# Reading a nanobody interface on NapD

Our target is NapD from Burkholderiales, a chaperone for periplasmic nitrate reductase. The binder is a nanobody of 122 residues, numbered sequentially along its chain rather than by an antibody scheme.

Target sequence: MTLPPTSGSSPPAELAPEIHIAGVLVHCRPAALARVERSVAALERAEPFQSSDDGKLVVVVESASSAGVVETIDAMRELPGVLDVSLVYQHAEPASSLEQEIDP

Starting nanobody: QVQLQESGGGLVQAGGSLRLSCAVSGSNIKVYSMGWYRQAPGKQREFVASITIVGNIVYRDSVKGRFTISRDNAKNTVYLQMNSLKPEDTAVYYCNAIRRDFLQGGGRYSYWGQGTQVTVSS

Co-folded model of the target and the binder:
């Protein structure tokens, strides 16, 4: 179903609040996957997004700043069972970007 | 196939309350940013509220303090609690779900429900 786009979409000249959104790949041993998922889900700025049985976990990180993304990645590196954490995608956008329709 | 189904609309007196629901099938809402939009006849569709994957919430200024968005991942449902309703809240309310492909450049996919009518009489 296609809906009309919102018109007049230019951001204001003053800085609008931003959302920093990152996709992060966490690698752990397969036996630790369930524990790592629970530990990541307990972090304030992170949510497990998808996983594979070979011990790879994609995590969404959202923060008001790039520093918050980095802090969350650093926290994940210290969780028990985590072997590696890689940033695979990062984007910043105005918080109001959810008002825009994007047709698939 | 992802499908969104709104319910809970109806006729209510000014000052009253309604709770809208958006049930999602075909995918887990845990991996979506969810939102509510509304459109009155002859007007552009406007943003009402959103809740992101990690739980960040944004409201349109005119509904702050009156409307509350929430999600229940176990029921795969998003809610909009609407209190202190005013005639200007009359519109068709649409649920929206946005998913990103974080492994392949952050591709963005958007899905919409069919809408539910809210009518607030004075």
């Amino acid at each position: 179903m296609t809906l009309p786009p919102t018109s007049g979409s230019s951001p204001p000249a003053e800085l609008a609040p931003e959302i920093h959104i990152a996709g992060v790949l966490v690698h752990c041993r397969p036996a630790a996957l369930a524990r790592v998922e629970r530990s990541v889900a307990a972090l304030e700025r992170a949510e497990p997004f998808q996983s594979s049985d070979d011990g790879k976990l994609v995590v969404v990180v959202e923060s008001a700043s790039s520093a918050g993304v980095v802090e969350t990645i650093d926290a994940m590196r210290e969780l028990p069972g985590v072997l590696d954490v890689s940033l695979v995608y990062q984007h910043a956008e105005p918080a109001s970007s959810l008002e825009q329709e994007i047709d698939p | 196939q992802v499908q969104l189904q709104e319910s809970g609309g109806g006729l209510v007196q000014a000052g009253g309350s309604l709770r809208l629901s958006c049930a999602v099938s075909g995918s887990n809402i845990k991996v979506y940013s969810m939102g509510w939009y509304r459109q009155a006849p002859g007007k552009q569709r406007e943003f009402v509220a959103s809740i992101t994957i990690v739980g960040n919430i944004v409201y349109r200024d005119s509904v702050k303090g009156r409307f509350t968005i929430s999600r229940d991942n176990a029921k795969n449902t998003v809610y909009l609690q609407m209190n202190s309703l005013k005639p200007e809240d009359t519109a068709v309310y649409y649920c929206n779900a946005i998913r990103r492909d974080f492994l392949q450049g952050g591709g963005r996919y958007s899905y919409w429900g069919q809408g539910t009518q809210v009518t607030v009489s004075s």

The site combines NapD's strands, which carry I21, F49, V60, E62 and Y89, with a helix bearing A95, L98 and E99 and some nearby loops. At the start, the nanobody's CDR loops lie over the strands and its framework meets the helix.

Every structure and binding outcome here comes from computation rather than experiment. Each trial makes substitutions in the parent, meaning the best design so far.

## R108->Y

Q: Is R108->Y a predicted gain, a loss, or neutral for binding?

A: A loss. In CDR3, R108 only grazes NapD's S97, L98 and Q100. With tyrosine there is no reliable model of the complex, so the cause stays open. The parent stays.

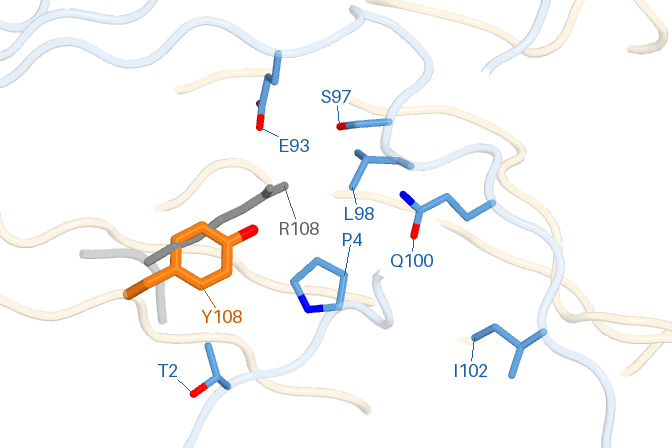
R108->Y near NapD's S97, L98 and Q100, with the old side chain gray, the new one orange and target residues blue. Throughout, dashed lines are the polar contacts of just the one model drawn; the text counts only contacts that most of the models share.

## G105->T

Q: Is the nanobody predicted to be a worse binder after G105->T?

A: No, it binds about the same. This CDR3 position goes from brushing NapD's Y89 to resting against it. The binder's N56 gains a hydrogen bond to target E62, while its F102 loses target A22. The changes may cancel, and we keep the parent.

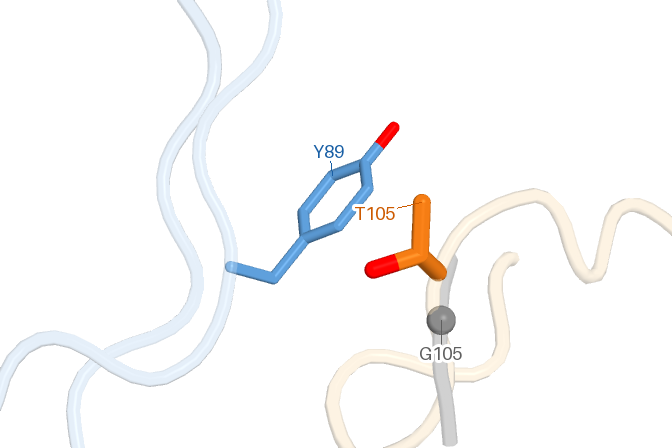
G105->T beside NapD's Y89.

## T52->I

Q: What do you think: does T52->I push predicted affinity up or down?

A: Down. T52, in CDR2, sits against NapD's E62 and hydrogen-bonds to it. Isoleucine has no hydroxyl to offer that carboxylate, a likely cause, though the variant yields no dependable structure. We drop it.

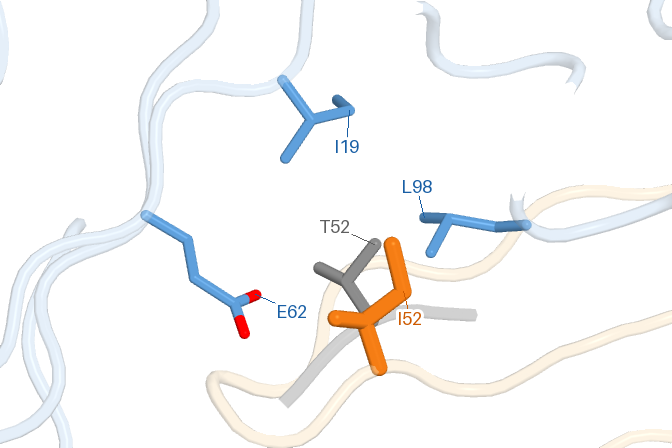
T52->I with NapD's I19, E62 and L98.

## G105->D

Q: Is the G105->D variant expected to bind worse than the parent?

A: No, it is about equivalent. Aspartate skims NapD's Y89 as glycine does, and the binder's V58 picks up contact with target L98. Position 105 seems tolerant, and the parent stands.

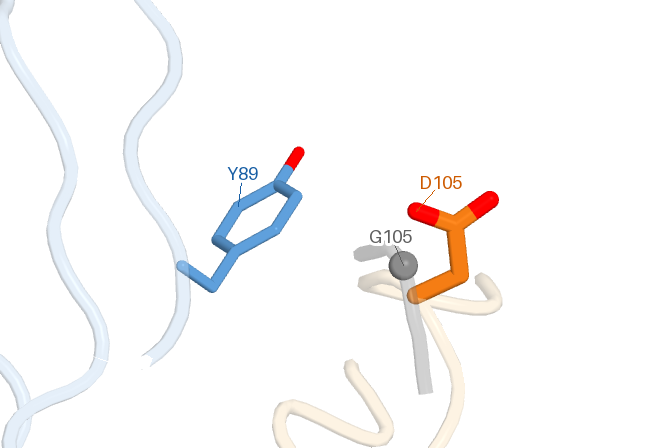
G105->D beside NapD's Y89.

## R99->T

Q: Tighter or looser predicted binding after R99->T?

A: Tighter. Both residues at this CDR3 position hardly reach NapD's F49, so the benefit is probably indirect. The neighbouring R100 gains a hydrogen bond to target Y89, although the binder's Y37 loses its bond to the target's L98 backbone and F102 loses target A22. This variant becomes the parent.

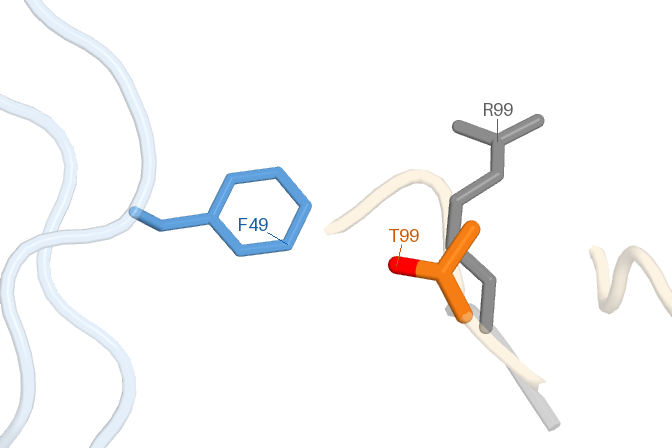
R99->T near NapD's F49.

## V58->F

Q: So if I introduce V58->F in the binder, does predicted binding go down?

A: No, it goes up. Valine at this CDR2 position touches NapD's L98 and E99, whereas phenylalanine meets I19 and A95. The larger ring plausibly bridges nonpolar surfaces on strand and helix. The binder's R108 also gains a salt bridge to target E101, while W112 loses target I102. We carry F58 forward.

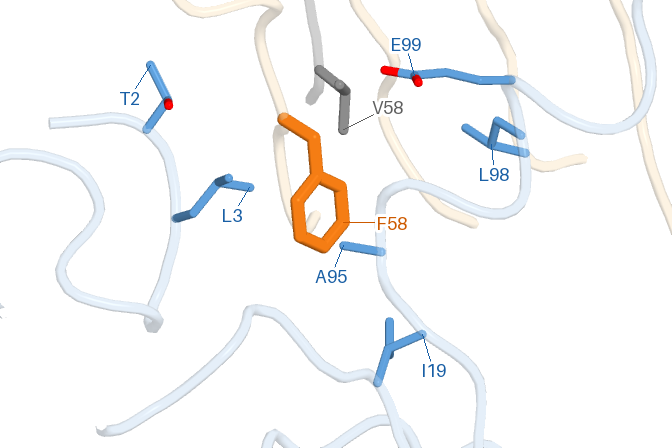
V58->F among NapD's I19, A95, L98 and E99.

## R100->L

Q: How would you label the predicted effect of R100->L: gain, loss or neutral?

A: A large loss. In CDR3, R100 lies against NapD's Y89, hydrogen-bonds to it and forms a salt bridge with E93. Leucine can make neither polar link and only brushes target I21 and F49, and the nanobody changes position. We keep arginine.

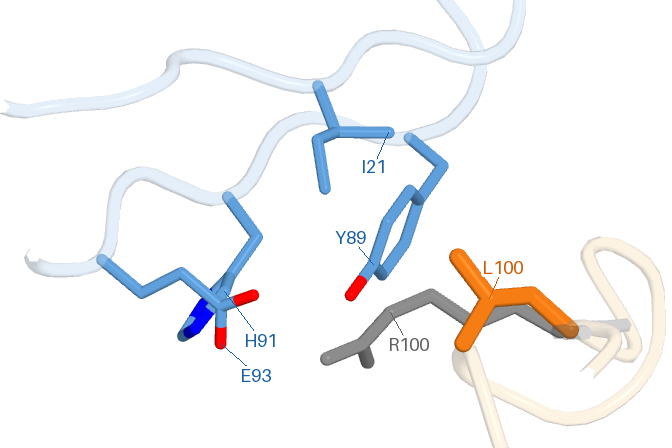
R100->L with NapD's I21, Y89 and E93.

## G106->L

Q: Does G106->L leave us with a worse predicted binder?

A: Yes, it binds worse. Glycine grazes NapD's Y89, leucine finds no lasting partner, and the binder's R108 loses its salt bridge to target E101. CDR3 may need glycine's flexibility here, and the parent stays.

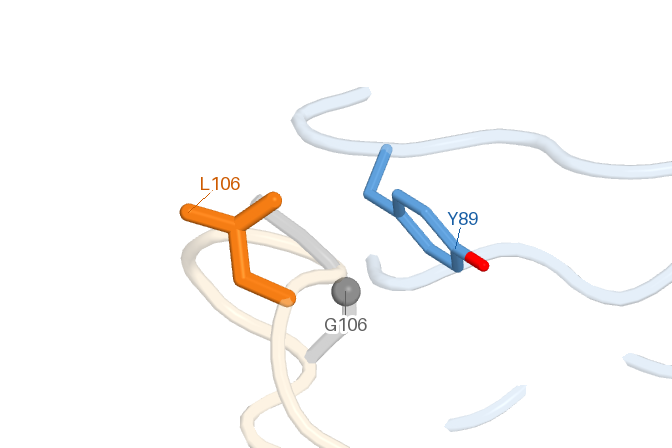
G106->L near NapD's Y89.

## S50->T

Q: Your opinion, please: does S50->T move predicted affinity up or down?

A: Neither direction, it seems. In the parent, this CDR2 serine just reaches NapD's L98, and threonine makes no consistent contact. The binder's W112 regains target I102, with no clear benefit. We keep serine.

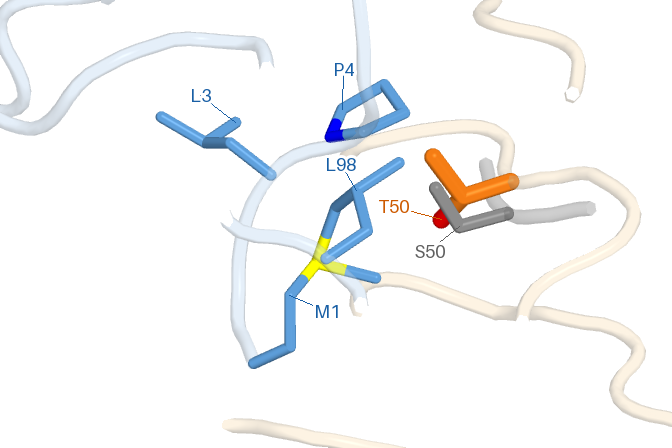
S50->T near NapD's L98.

## T52->D

Q: Is the T52->D variant predicted to bind worse than the parent?

A: Yes, much worse. Threonine's hydrogen-bond donor gives way to a negative charge where it meets NapD's E62. No trustworthy complex emerges, so repulsion is only an inference. Both replacements at 52 lack the hydroxyl, and we retain threonine.

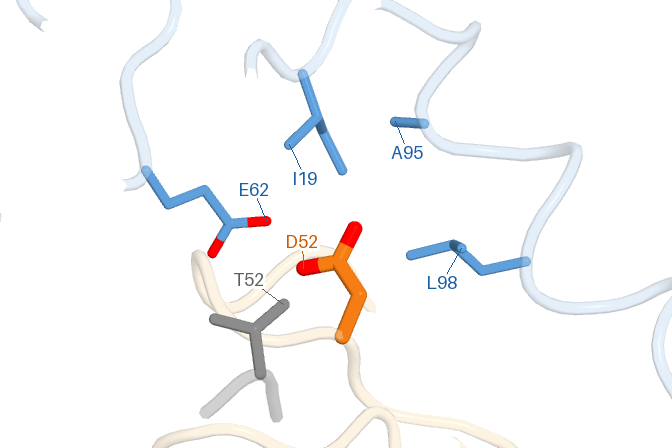
T52->D with NapD's I19 and E62.

## R100->F

Q: Is modelled binding tighter or looser after R100->F?

A: Looser. The ring settles against NapD's I21, but arginine's links to Y89 and E93 vanish and the nanobody moves. The binder's R108 switches its salt bridge from target E101 to E93, which may explain why this costs less than leucine does. R100 stays.

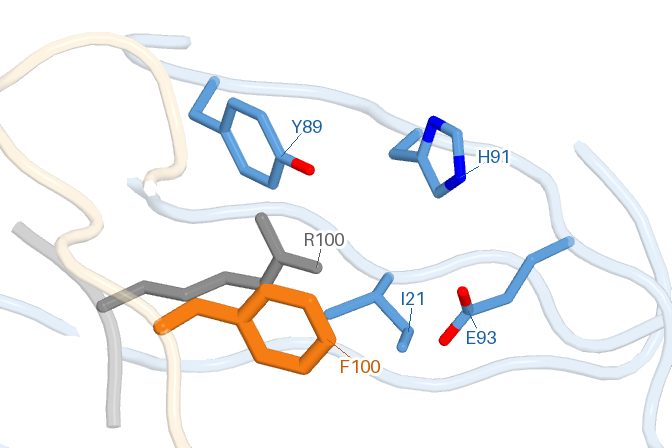
R100->F with NapD's I21, Y89 and E93.

## I57->A

Q: If I introduce I57->A, does predicted binding fall?

A: Yes, it drops sharply. Neither residue at this CDR2 position holds a contact with NapD. Yet the binder's V54 loses target V60, and the hydrogen bonds from N56 to target E62 and from R100 to target Y89 disappear. Isoleucine may support the loop's shape, and we keep it.

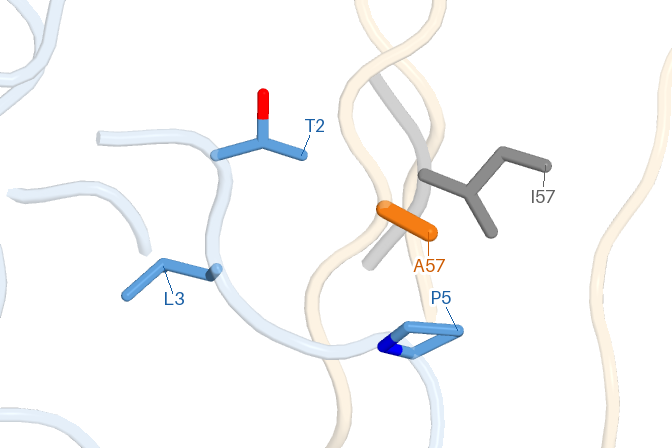
I57->A with NapD's T2, L3 and P5.

## S50->Y and F58->L

Q: Taken together, are S50->Y and F58->L a predicted gain, a loss, or neutral?

A: A loss. Tyrosine presses against NapD's L98, which serine only skims. Leucine also turns to L98, giving up phenylalanine's contacts with target I19 and A95. Losing that bridge could be the cost, but we cannot separate the two substitutions. Neither is kept.

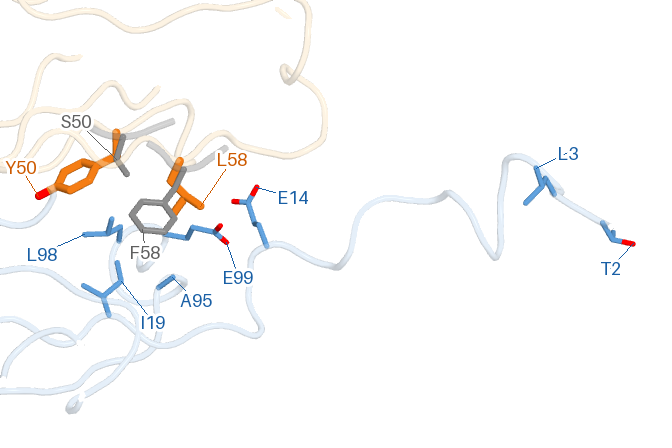
S50->Y and F58->L among NapD's I19, A95 and L98.

## V31->L and G107->R

Q: Is the nanobody expected to be a worse binder after V31->L and G107->R?

A: No, it binds better. In CDR1, leucine rests on NapD's F49 as valine does. In CDR3, position 107 has no regular target partner before or after, and R108 loses its salt bridge to target E101. These contacts do not explain the gain, and neither substitution can claim it alone. Both enter the parent.

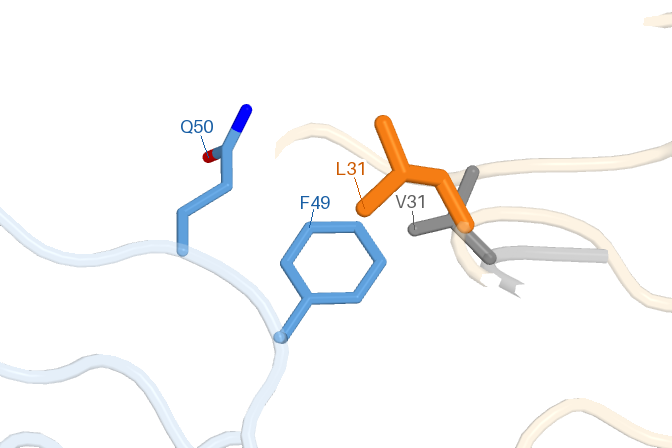
V31->L near NapD's F49 and Q50.

## N56->D

Q: Which way would you say N56->D pushes predicted affinity?

A: Down, and far down. In CDR2, N56 touches NapD's I19 and hydrogen-bonds to E62. Aspartate is similar in shape but puts a negative charge close to that glutamate, and the binder's V54 loses its backbone hydrogen bond to E62. Repulsion is the likely cause. Asparagine stays.

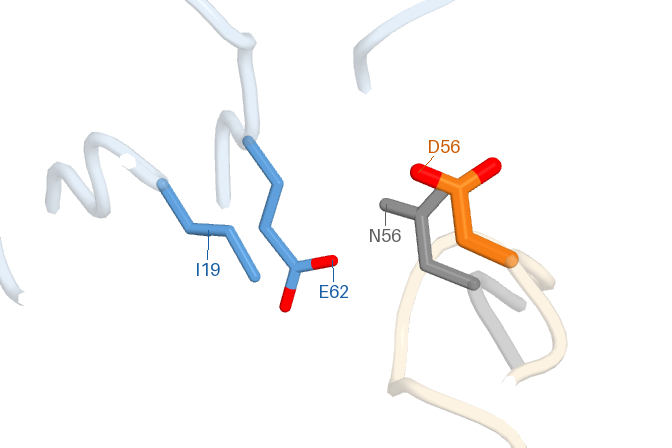
N56->D beside NapD's I19 and E62.

## T99->I

Q: Is the T99->I variant worse than the parent in predicted binding?

A: Yes, it is worse. Isoleucine makes fuller contact with NapD's F49 than threonine does, so the contacts do not account for the loss. Like arginine, it is bulkier than threonine, which may matter for the loop. We keep T99.

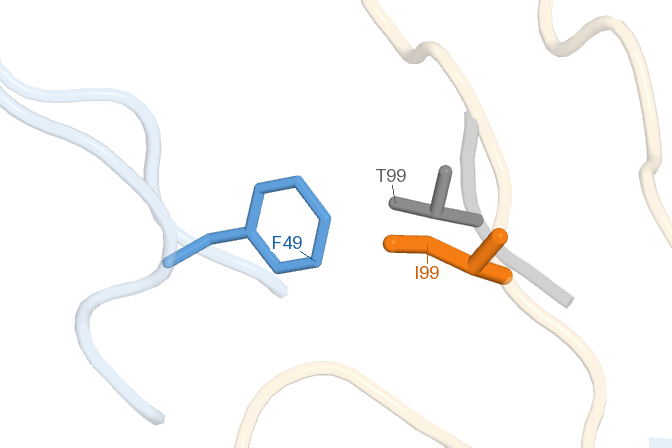
T99->I near NapD's F49.

## L31->I and G106->A

Q: Tighter or looser predicted binding after L31->I and G106->A?

A: Looser. Position 31 still meets NapD's F49, and alanine leans on target Y89, which glycine only brushes, but the nanobody sits differently. This fits a preference for glycine at 106, though either substitution could be responsible. The parent stays.

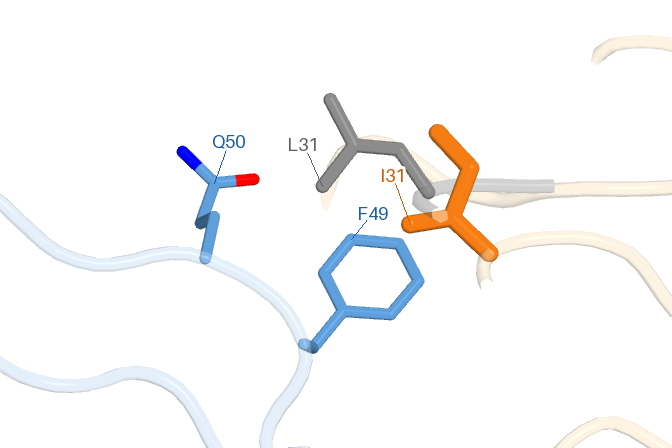
L31->I near NapD's F49 and Q50.

## What NapD asks of a binder

The best design carries V31->L, V58->F, R99->T and G107->R. It is predicted to bind far better than the start, and its interface is modelled with confidence.

Final nanobody: QVQLQESGGGLVQAGGSLRLSCAVSGSNIKLYSMGWYRQAPGKQREFVASITIVGNIFYRDSVKGRFTISRDNAKNTVYLQMNSLKPEDTAVYYCNAITRDFLQGGRRYSYWGQGTQVTVSS

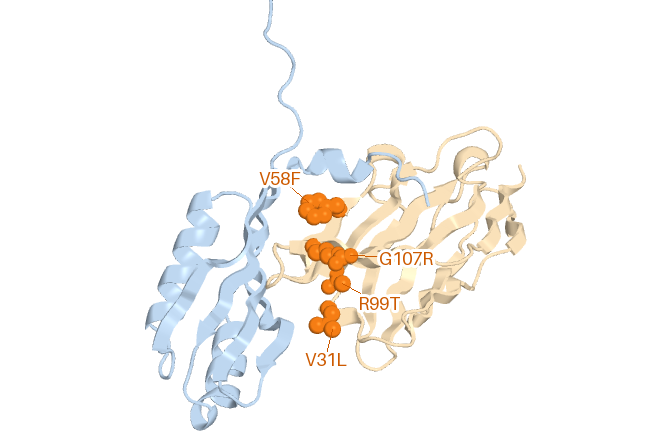
The whole final complex, with NapD pale blue, the nanobody pale orange and side chains that differ from the start as orange spheres.

The predictions favor neutral hydrogen-bond donors around NapD's E62, supplied by the binder's T52 and N56 and the backbone of I53 and V54. They favor arginine at binder position 100, whose hydrogen bond to target Y89 persists in the final model, and an aromatic ring at 58, spanning target I19, A95 and L98.

Nonpolar side chains supply much of the rest. The binder's L31, I53, V54 and F102 cover the strand surface around target F49 and V60, while framework F47, Y37 and W112 meet the helix and tail. Of these, only position 31 is varied, and never alone.

Among residues with little or no direct contact, the predictions favor keeping the binder's I57, T99, G106 and R108. They argue against acids facing target E62, nonpolar replacements at binder positions 52 and 100, and assuming that more contact means tighter binding.